# A nanobody for a coil containing protein from unclassified Zobellviridae

The target is a coil containing protein from unclassified Zobellviridae, and the sequence shown may be one domain of it.

Target sequence: MKTNLPTSKRQLKKLHAKWTSGELTVVLNRHTAAGNDKGVANTEKLIALAVEYEGVLTADAAHKAELDASRPEREKKANAAMTKRMGVSKEKFLAAKAK

Starting nanobody, the first reference: QVQLVESGGGSVQAGGSLRLSCAASGNTDSIFLMGWFRQAPGKEREGVAALFDFLDLTYYADSVKGRFTVSLDNAKNTVYLQMNSLKPEDTALYYCAADRSPRGPSEYFSGDYDYWGQGTQVTVSA

In silico complex, binder last:
Amino acid sequence: MKTNLPTSKRQLKKLHAKWTSGELTVVLNRHTAAGNDKGVANTEKLIALAVEYEGVLTADAAHKAELDASRPEREKKANAAMTKRMGVSKEKFLAAKAK
Amino acid sequence: QVQLVESGGGSVQAGGSLRLSCAASGNTDSIFLMGWFRQAPGKEREGVAALFDFLDLTYYADSVKGRFTVSLDNAKNTVYLQMNSLKPEDTALYYCAADRSPRGPSEYFSGDYDYWGQGTQVTVSA
């Protein structure tokens, strides 16, 4: 029942859903105060893995946020171009109908 | 699959001690948590103690803190519950449970563990 350290993204995701680097730091501090050298060593390894995984999550979120932030302006430009084309078509229609 | 077999239950007078054992077999490498639960007649099952071996963490219900100790013998794949200073209100059917999920601090005693033993009876007389 001794666990192997998680090495896959799937295992890290599973662990991180419950144990962030911040929460693991609380465990590290507890073990340090108690003089539990094995607990310190294991927890330090997990913190390093959690921080690395959190860096991936942060990068993905920043990219998505940048895409989302640019969406309204990209849609605004597309809508304006379509409105301009529709306006020209309407002008042609109205001119034809006046005759 | 994981099988859990409890033993060590029995009858004891108040103030006495008992040691429960939970032998685990099967695919035990998939287990993050081991826990002890208990259910007294007419009451809901409640968490007693939990062990997250990888992080060397133990958790206890307030009602048993200072009296009960959970521990693990990895060579035997056996989890123990040492119960000292027993009280009549500790009378219950005690279950060993094991879980493949790494639980957070507020979830150690949620009763949805993956694997359960058959239970061992503890009776504490006044």

Residues are numbered sequentially along each chain as shown, not by an antibody scheme. Every structure and outcome below is computed by a model, and none has been confirmed by experiment.

## Across the three binding loops

Trial 1 makes the mutation F32D in CDR1, replacing a large aromatic side chain with a small, negatively charged one. The variant is less likely to bind, by the model, and the reference stays as it is. Neither version has a predicted pose that can be trusted, so no contact at position 32 can be compared and the reason stays open.

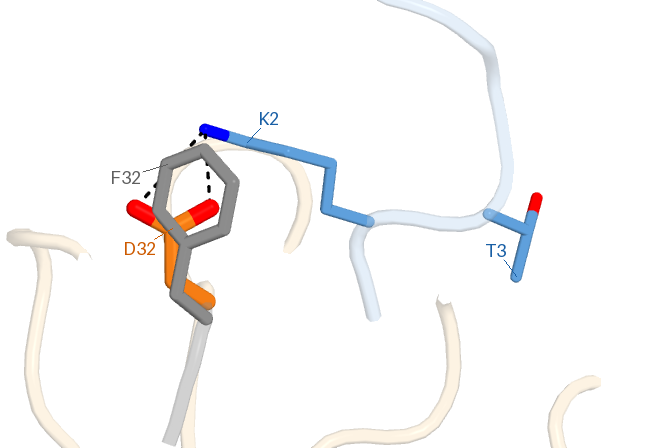
Close-up of F32D in the binder, old side chain gray and new one orange, with the target's Lys2 and Thr3 in blue. Each close-up shows one of several predicted models, with close polar atoms joined by dashes; the text follows the consensus of the predictions, so the two can differ.

Trial 2 turns to CDR2 with L55A, which keeps the side chain nonpolar but removes most of its bulk. Predicted binding is weaker, and the starting design remains the reference. Lost greasy surface is a possible cause, but with no reliable pose before or after, it can't be checked against contacts.

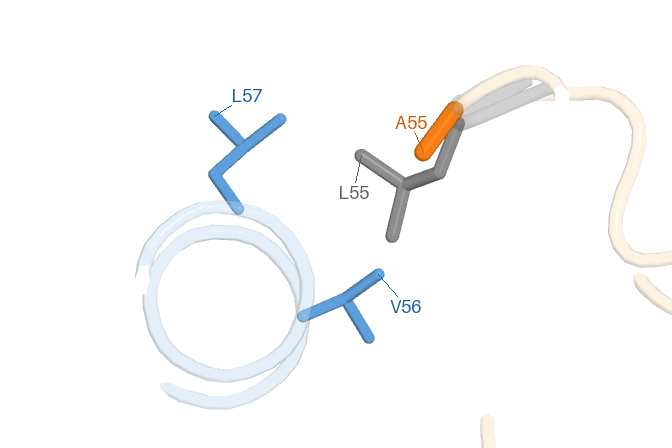
Close-up of L55A, with the old binder laid onto the new pose and the target's Val56 and Leu57 drawn.

Trial 3 moves to CDR3 with P102E, trading a rigid, nonpolar proline for a longer, negatively charged glutamate. The calculation disfavors it, and the reference is unchanged. The target is rich in lysine, so a new negative charge might seem welcome, yet charge alone doesn't rescue this variant. The poses are again too uncertain to say why.

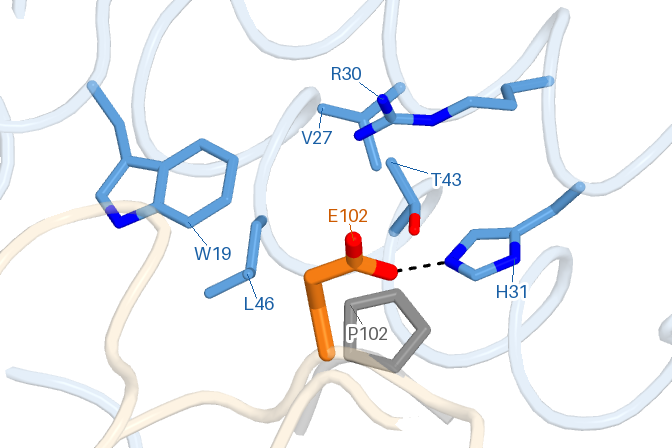
Close-up of P102E, with the old binder laid onto the new pose and the target's Trp19, Val27, Arg30, His31, Thr43 and Leu46 drawn.

Trial 4 combines F52T + L55F in CDR2 with R100F + E107L in CDR3. Together they are predicted to be damaging, and the set is not carried forward. Position 52 loses an aromatic ring, position 55 gains one, and two charged CDR3 residues become hydrophobic. Without a dependable interface on either side of the comparison, the loss can't be assigned to any one of them.

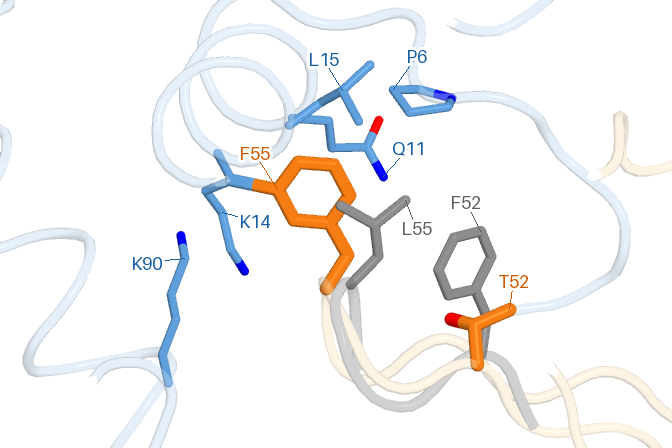
Close-up of L55F and F52T, with the old binder laid onto the new pose and the target's Pro6, Gln11, Lys14, Leu15 and Lys90 drawn.

Trial 5 combines F54Q in CDR2 with G104L + E107D in CDR3. The modelled interaction gets weaker, so the starting design is still the reference. Here an aromatic ring gives way to a polar side chain, a glycine gains bulk, and an acid keeps its charge but becomes shorter. The contacts are unresolved, and the three effects can't be separated.

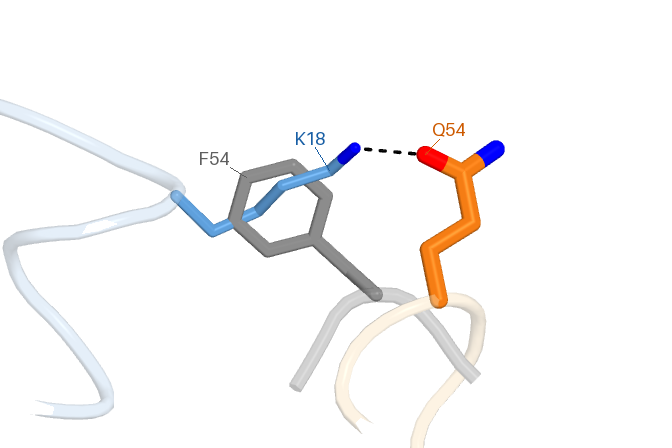
Close-up of F54Q, with the old binder laid onto the new pose and the target's Lys18 drawn.

## CDR2 at position 56

Trial 6 makes a single CDR2 mutation, D56Q. The variant is far more likely to bind, by the model, and becomes the new reference. Asp56 had no trustworthy contacts to describe, whereas Gln56 is modelled lying against the target's Lys38 and Gly39. Glutamine is longer than aspartate and uncharged, so greater reach across this surface is a reasonable inference. Losing a negative charge beside a lysine is not an obvious benefit in itself.

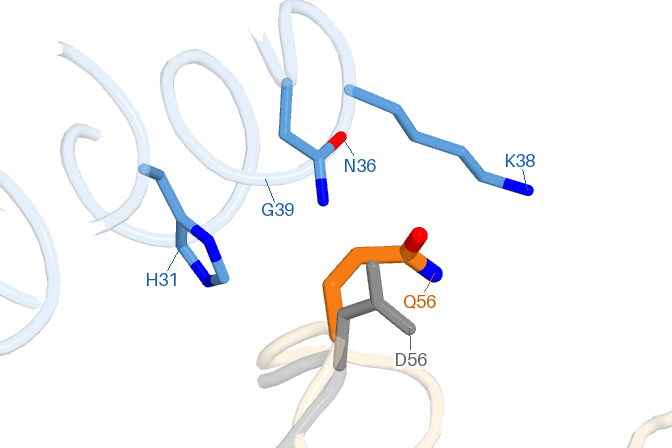
Close-up of D56Q, with the target's His31, Asn36, Lys38 and Gly39 drawn.

## CDR1 and CDR3, with position 53 in CDR2

Trial 7 combines S30G + F32D in CDR1 with P102W + G104S in CDR3. The set is predicted to be advantageous, and the reference now carries all four mutations.

In CDR1, Gly30 forms a backbone-to-backbone hydrogen bond with the target's Lys2, a partner that the neighboring Ile31 gives up. Phe32 had rested against Lys2; Asp32 instead hydrogen-bonds to the target's Thr3 and sits against it. In CDR3, Pro102 had met only Leu15, while Trp102 spreads over Thr3, Pro6, Leu15, Lys18 and Leu46. Ser104 keeps only a marginal contact with Lys18. Elsewhere, the binder's Phe54 reaches Lys45 and its Asn74 hydrogen-bonds to the backbone of Met1.

The broad aromatic surface of Trp102 is the most visible change, but the trial doesn't isolate it. F32D lost when tried alone on the starting design, so its value here remains uncertain.

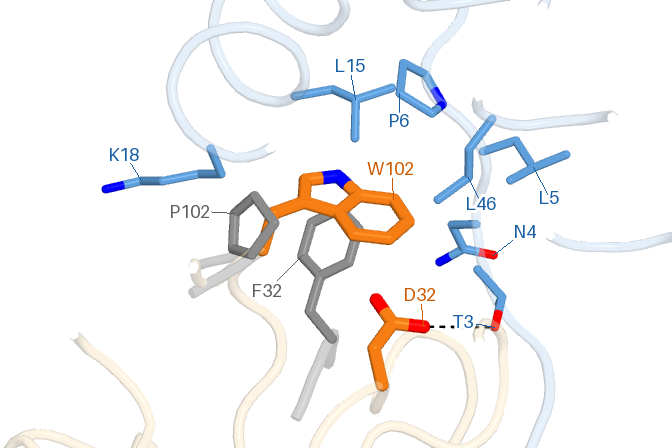
Close-up of P102W and F32D, with the target's Thr3, Asn4, Leu5, Pro6, Leu15, Lys18 and Leu46 drawn.

Trial 8 tests D53Y in CDR2. It is predicted to be tolerated, with binding about level with the reference, which is kept. Asp53 forms a salt bridge with the target's Lys38; Tyr53 replaces it with a hydrogen bond to the same lysine and contact along its side chain. One kind of favorable contact appears to stand in for another.

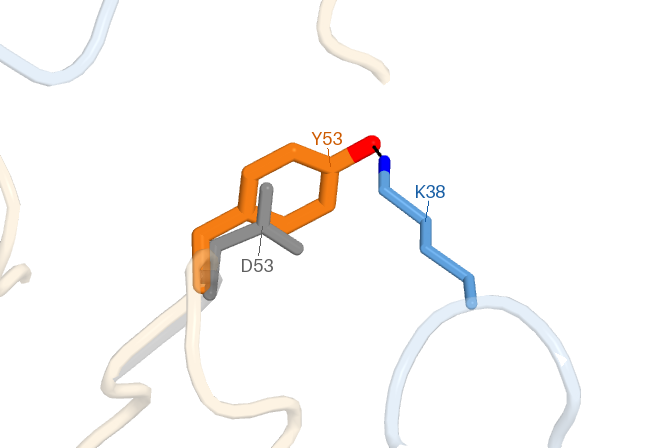
Close-up of D53Y, with the target's Lys38 drawn.

## The hydrophobic tip of CDR2

Trial 9 combines F52M + F54Q + L55I in CDR2 with P105L in CDR3. Predicted binding is far weaker, and the reference stands. In the reference, Phe52 and Pro105 both lie against the target's Trp19. Phe54 covers Thr3, Leu5, Asn42, Lys45 and Leu46, and its backbone hydrogen-bonds to Asn42. Leu55 fits among Trp19, Leu24, Thr43 and Leu46, with a backbone hydrogen bond to His31. The variant has no reliable pose in which to look for these contacts, and the four changes can't be ranked.

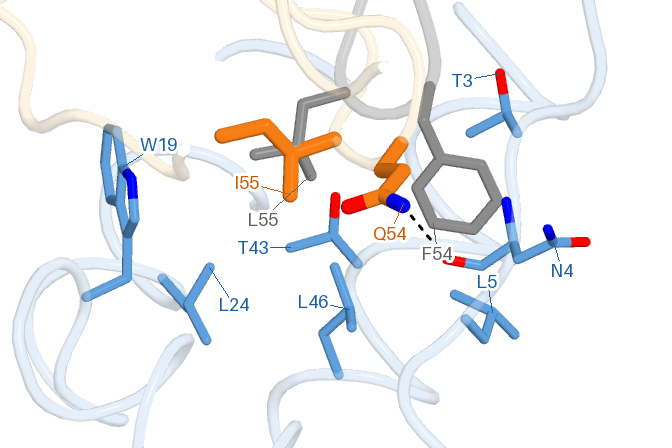
Close-up of L55I and F54Q, with the target's Thr3, Asn4, Leu5, Trp19, Leu24, Thr43 and Leu46 drawn.

Trial 10 changes one residue at that tip, F54R. The calculation strongly disfavors it, and the reference doesn't change. The aromatic ring over Leu5 and Leu46 is replaced by a long, positively charged chain, and the trusted pose disappears. A likely reason is that arginine suits this hydrophobic contact poorly and brings positive charge close to the target's Lys45.

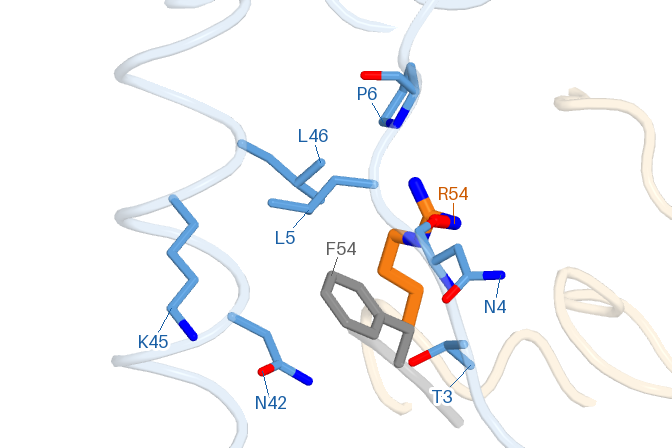
Close-up of F54R, with the target's Thr3, Asn4, Leu5, Pro6, Asn42, Lys45 and Leu46 drawn.

Trial 11 tries F54S at the same position. It too is far less likely to bind, by the model, and is not adopted. Serine is small and polar and adds no charge, yet the pose is lost again. Charge repulsion therefore can't be the whole story at position 54; the missing aromatic surface is the simpler inference for both variants.

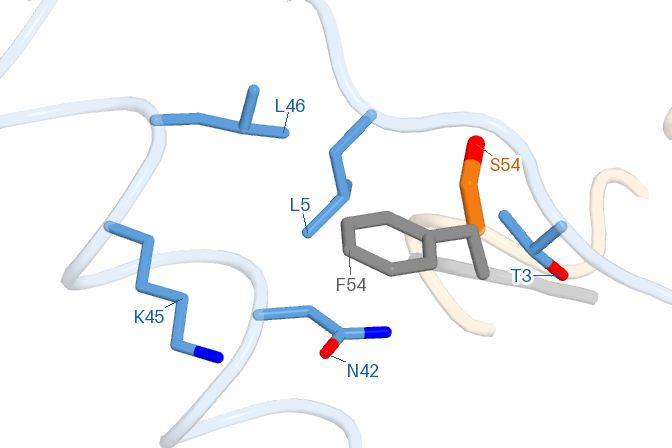
Close-up of F54S, with the target's Thr3, Leu5, Asn42, Lys45 and Leu46 drawn.

Trial 12 makes Q56D, restoring the original aspartate in the current background. The modelled interaction gets weaker, and Gln56 is retained. In the reference, Gln56 rests on the target's Asn36, Lys38 and Gly39. Asp56 keeps a link to Asn36, now a hydrogen bond, but loses the other two neighbors. This again fits the idea that the shorter side chain covers too little of the surface.

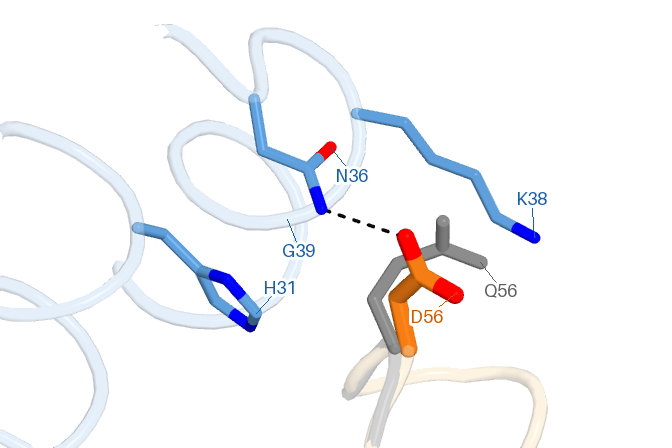
Close-up of Q56D, with the target's His31, Asn36, Lys38 and Gly39 drawn.

## CDR1 at position 33 and the flanks of CDR2

Trial 13 makes L33A in CDR1, shortening a nonpolar side chain. It is favored by the calculation and becomes the new reference. Neither Leu33 nor Ala33 makes a lasting contact with the target, so any benefit must be indirect. The model does show Trp102 now reaching the target's Leu5 and Ser104 settling against Lys18, but the contacts don't reveal how position 33 would cause this.

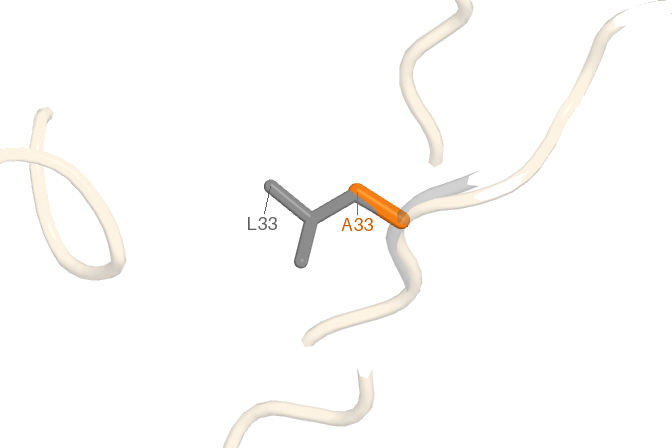
Close-up of L33A, with no target residue near enough to be drawn.

Trial 14 combines F52Y + D53Y + Y59F, all in CDR2. Predicted binding is stronger, and the reference now includes all three. Tyr52 lies against the target's Trp19, where Phe52 had no lasting contact in this background. Tyr53 hydrogen-bonds to Lys38, which Asp53 only grazed. Phe59 gives up a marginal contact with Trp19. In the framework, Leu72 and Asn74 now rest against Met1. Since D53Y alone made no clear difference earlier, the gain belongs to the set, not to Tyr53.

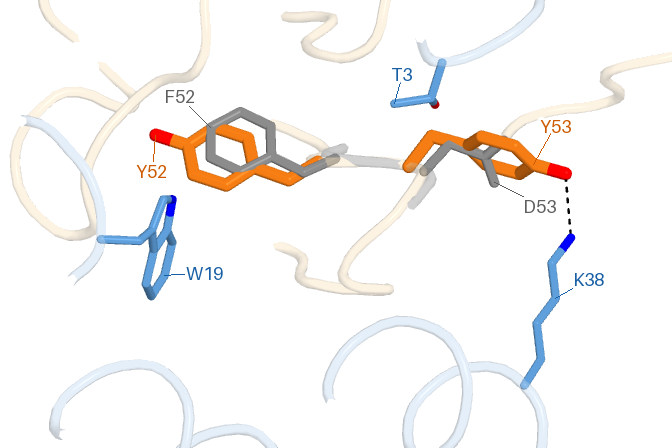
Close-up of D53Y and F52Y, with the target's Thr3, Trp19 and Lys38 drawn.

## All three loops revisited

Trial 15 combines G30S in CDR1, Q56F in CDR2 and W102P in CDR3. The set is predicted to be severely damaging, and the reference stays. At stake are Gly30's backbone hydrogen bond with Lys2, Gln56's contact with Lys38 and Gly39, and Trp102's broad cover over Thr3, Leu5, Leu15, Lys18 and Leu46. The variant's pose can't be trusted, so the share of each loss is unknown.

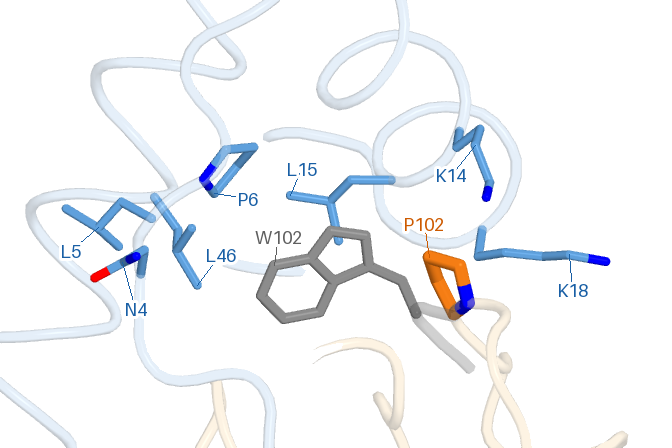
Close-up of W102P, with the target's Asn4, Leu5, Pro6, Lys14, Leu15, Lys18 and Leu46 drawn.

Trial 16 combines L55H in CDR2 with P105Y + E107V in CDR3. By the model, this variant is far less likely to bind, and none of its mutations is kept. Leu55 is the nonpolar residue set among Trp19, Leu24, Thr43 and Leu46, Pro105 lies on Trp19, and Glu107 forms a salt bridge with the target's Lys18. Valine can't form that salt bridge, but the trial doesn't show how much this matters beside the other two changes.

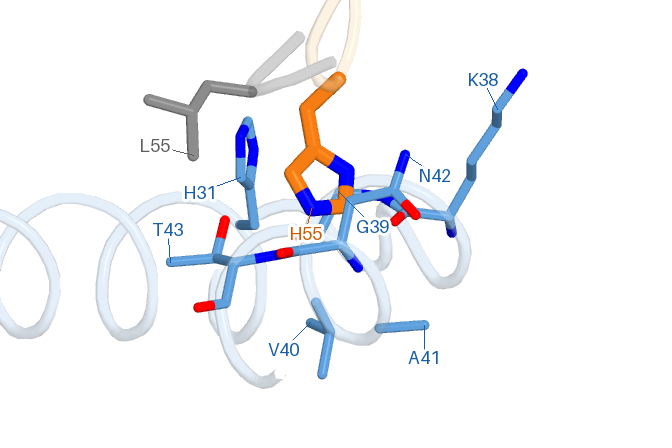
Close-up of L55H, with the variant laid onto the earlier design's pose and the target's His31, Lys38, Gly39, Val40, Ala41, Asn42 and Thr43 drawn.

Trial 17 tests W102H in CDR3. Predicted binding is weaker, though the pose survives, and Trp102 remains in the reference. His102 still meets the target's Leu15 but loses Thr3, Leu5, Lys18 and Leu46, and Phe54 no longer reaches Lys45. Histidine's smaller, more polar ring probably can't cover the same hydrophobic ground.

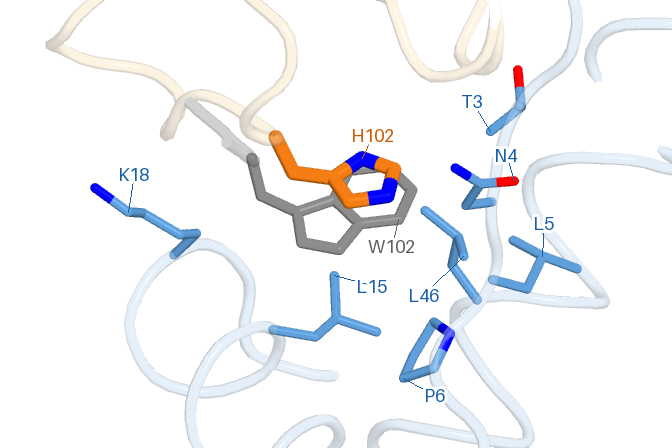
Close-up of W102H, with the target's Thr3, Asn4, Leu5, Pro6, Leu15, Lys18 and Leu46 drawn.

Trial 18 tests L55W in CDR2. The modelled interaction becomes far weaker, and Leu55 stays. Tryptophan is also hydrophobic, so greasiness alone doesn't satisfy this position. It is probably too large for the space leucine occupies among Trp19, Leu24, Thr43 and Leu46.

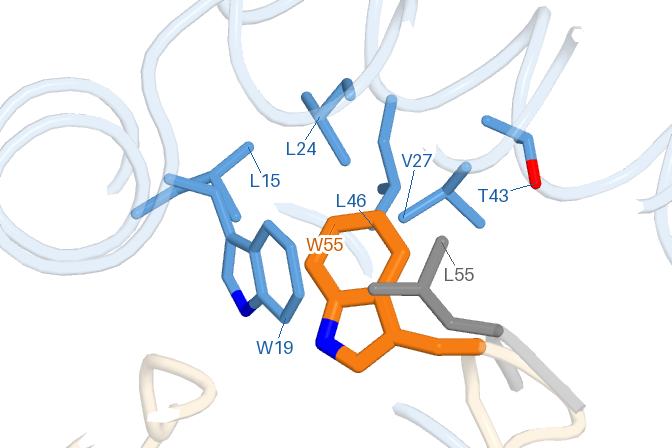
Close-up of L55W, with the variant laid onto the earlier design's pose and the target's Leu15, Trp19, Leu24, Val27, Thr43 and Leu46 drawn.

## The best design

The overall best is the design from trial 14, which the model rates far more likely to bind than the start, with a confident predicted interface.

Final nanobody: QVQLVESGGGSVQAGGSLRLSCAASGNTDGIDAMGWFRQAPGKEREGVAALYYFLQLTFYADSVKGRFTVSLDNAKNTVYLQMNSLKPEDTALYYCAADRSWRSPSEYFSGDYDYWGQGTQVTVSA

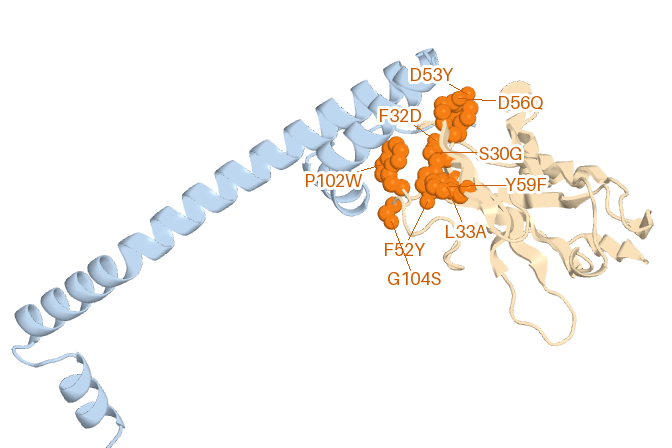
The whole final complex, with the target pale blue, the binder pale orange and the side chains that differ from the start shown as orange spheres.

## What this target wants from a binder

The predictions favor a hydrophobic core built from CDR2 and CDR3. Position 54 wants an aromatic ring over the target's Leu5 and Leu46: arginine and serine each fail alone, and glutamine appears only in losing sets. Position 55 wants leucine. Alanine and tryptophan each lose alone, while phenylalanine, isoleucine and histidine lose in company, which suggests a site selective for size and shape as well as polarity.

At position 102, a broad tryptophan is favored over histidine. Its advantage over proline is likely but was never isolated.

Around this core, position 56 favors glutamine over aspartate, in both directions of the swap. Position 53 accepts aspartate or tyrosine, since both can engage Lys38. Keeping Glu107 opposite Lys18 makes sense on charge, and Pro105 rests against Trp19, but replacements at both were tried only within losing sets.

Evidence for CDR1 is thinner. Gly30 and Asp32 engage Lys2 and Thr3 in the best design, yet F32D alone hurt the start, so its effect may depend on the background. Ala33 helps without touching the target.

The main things to avoid are polar or charged replacements at position 54, any resizing of Leu55, and trimming the aromatic surface at position 102.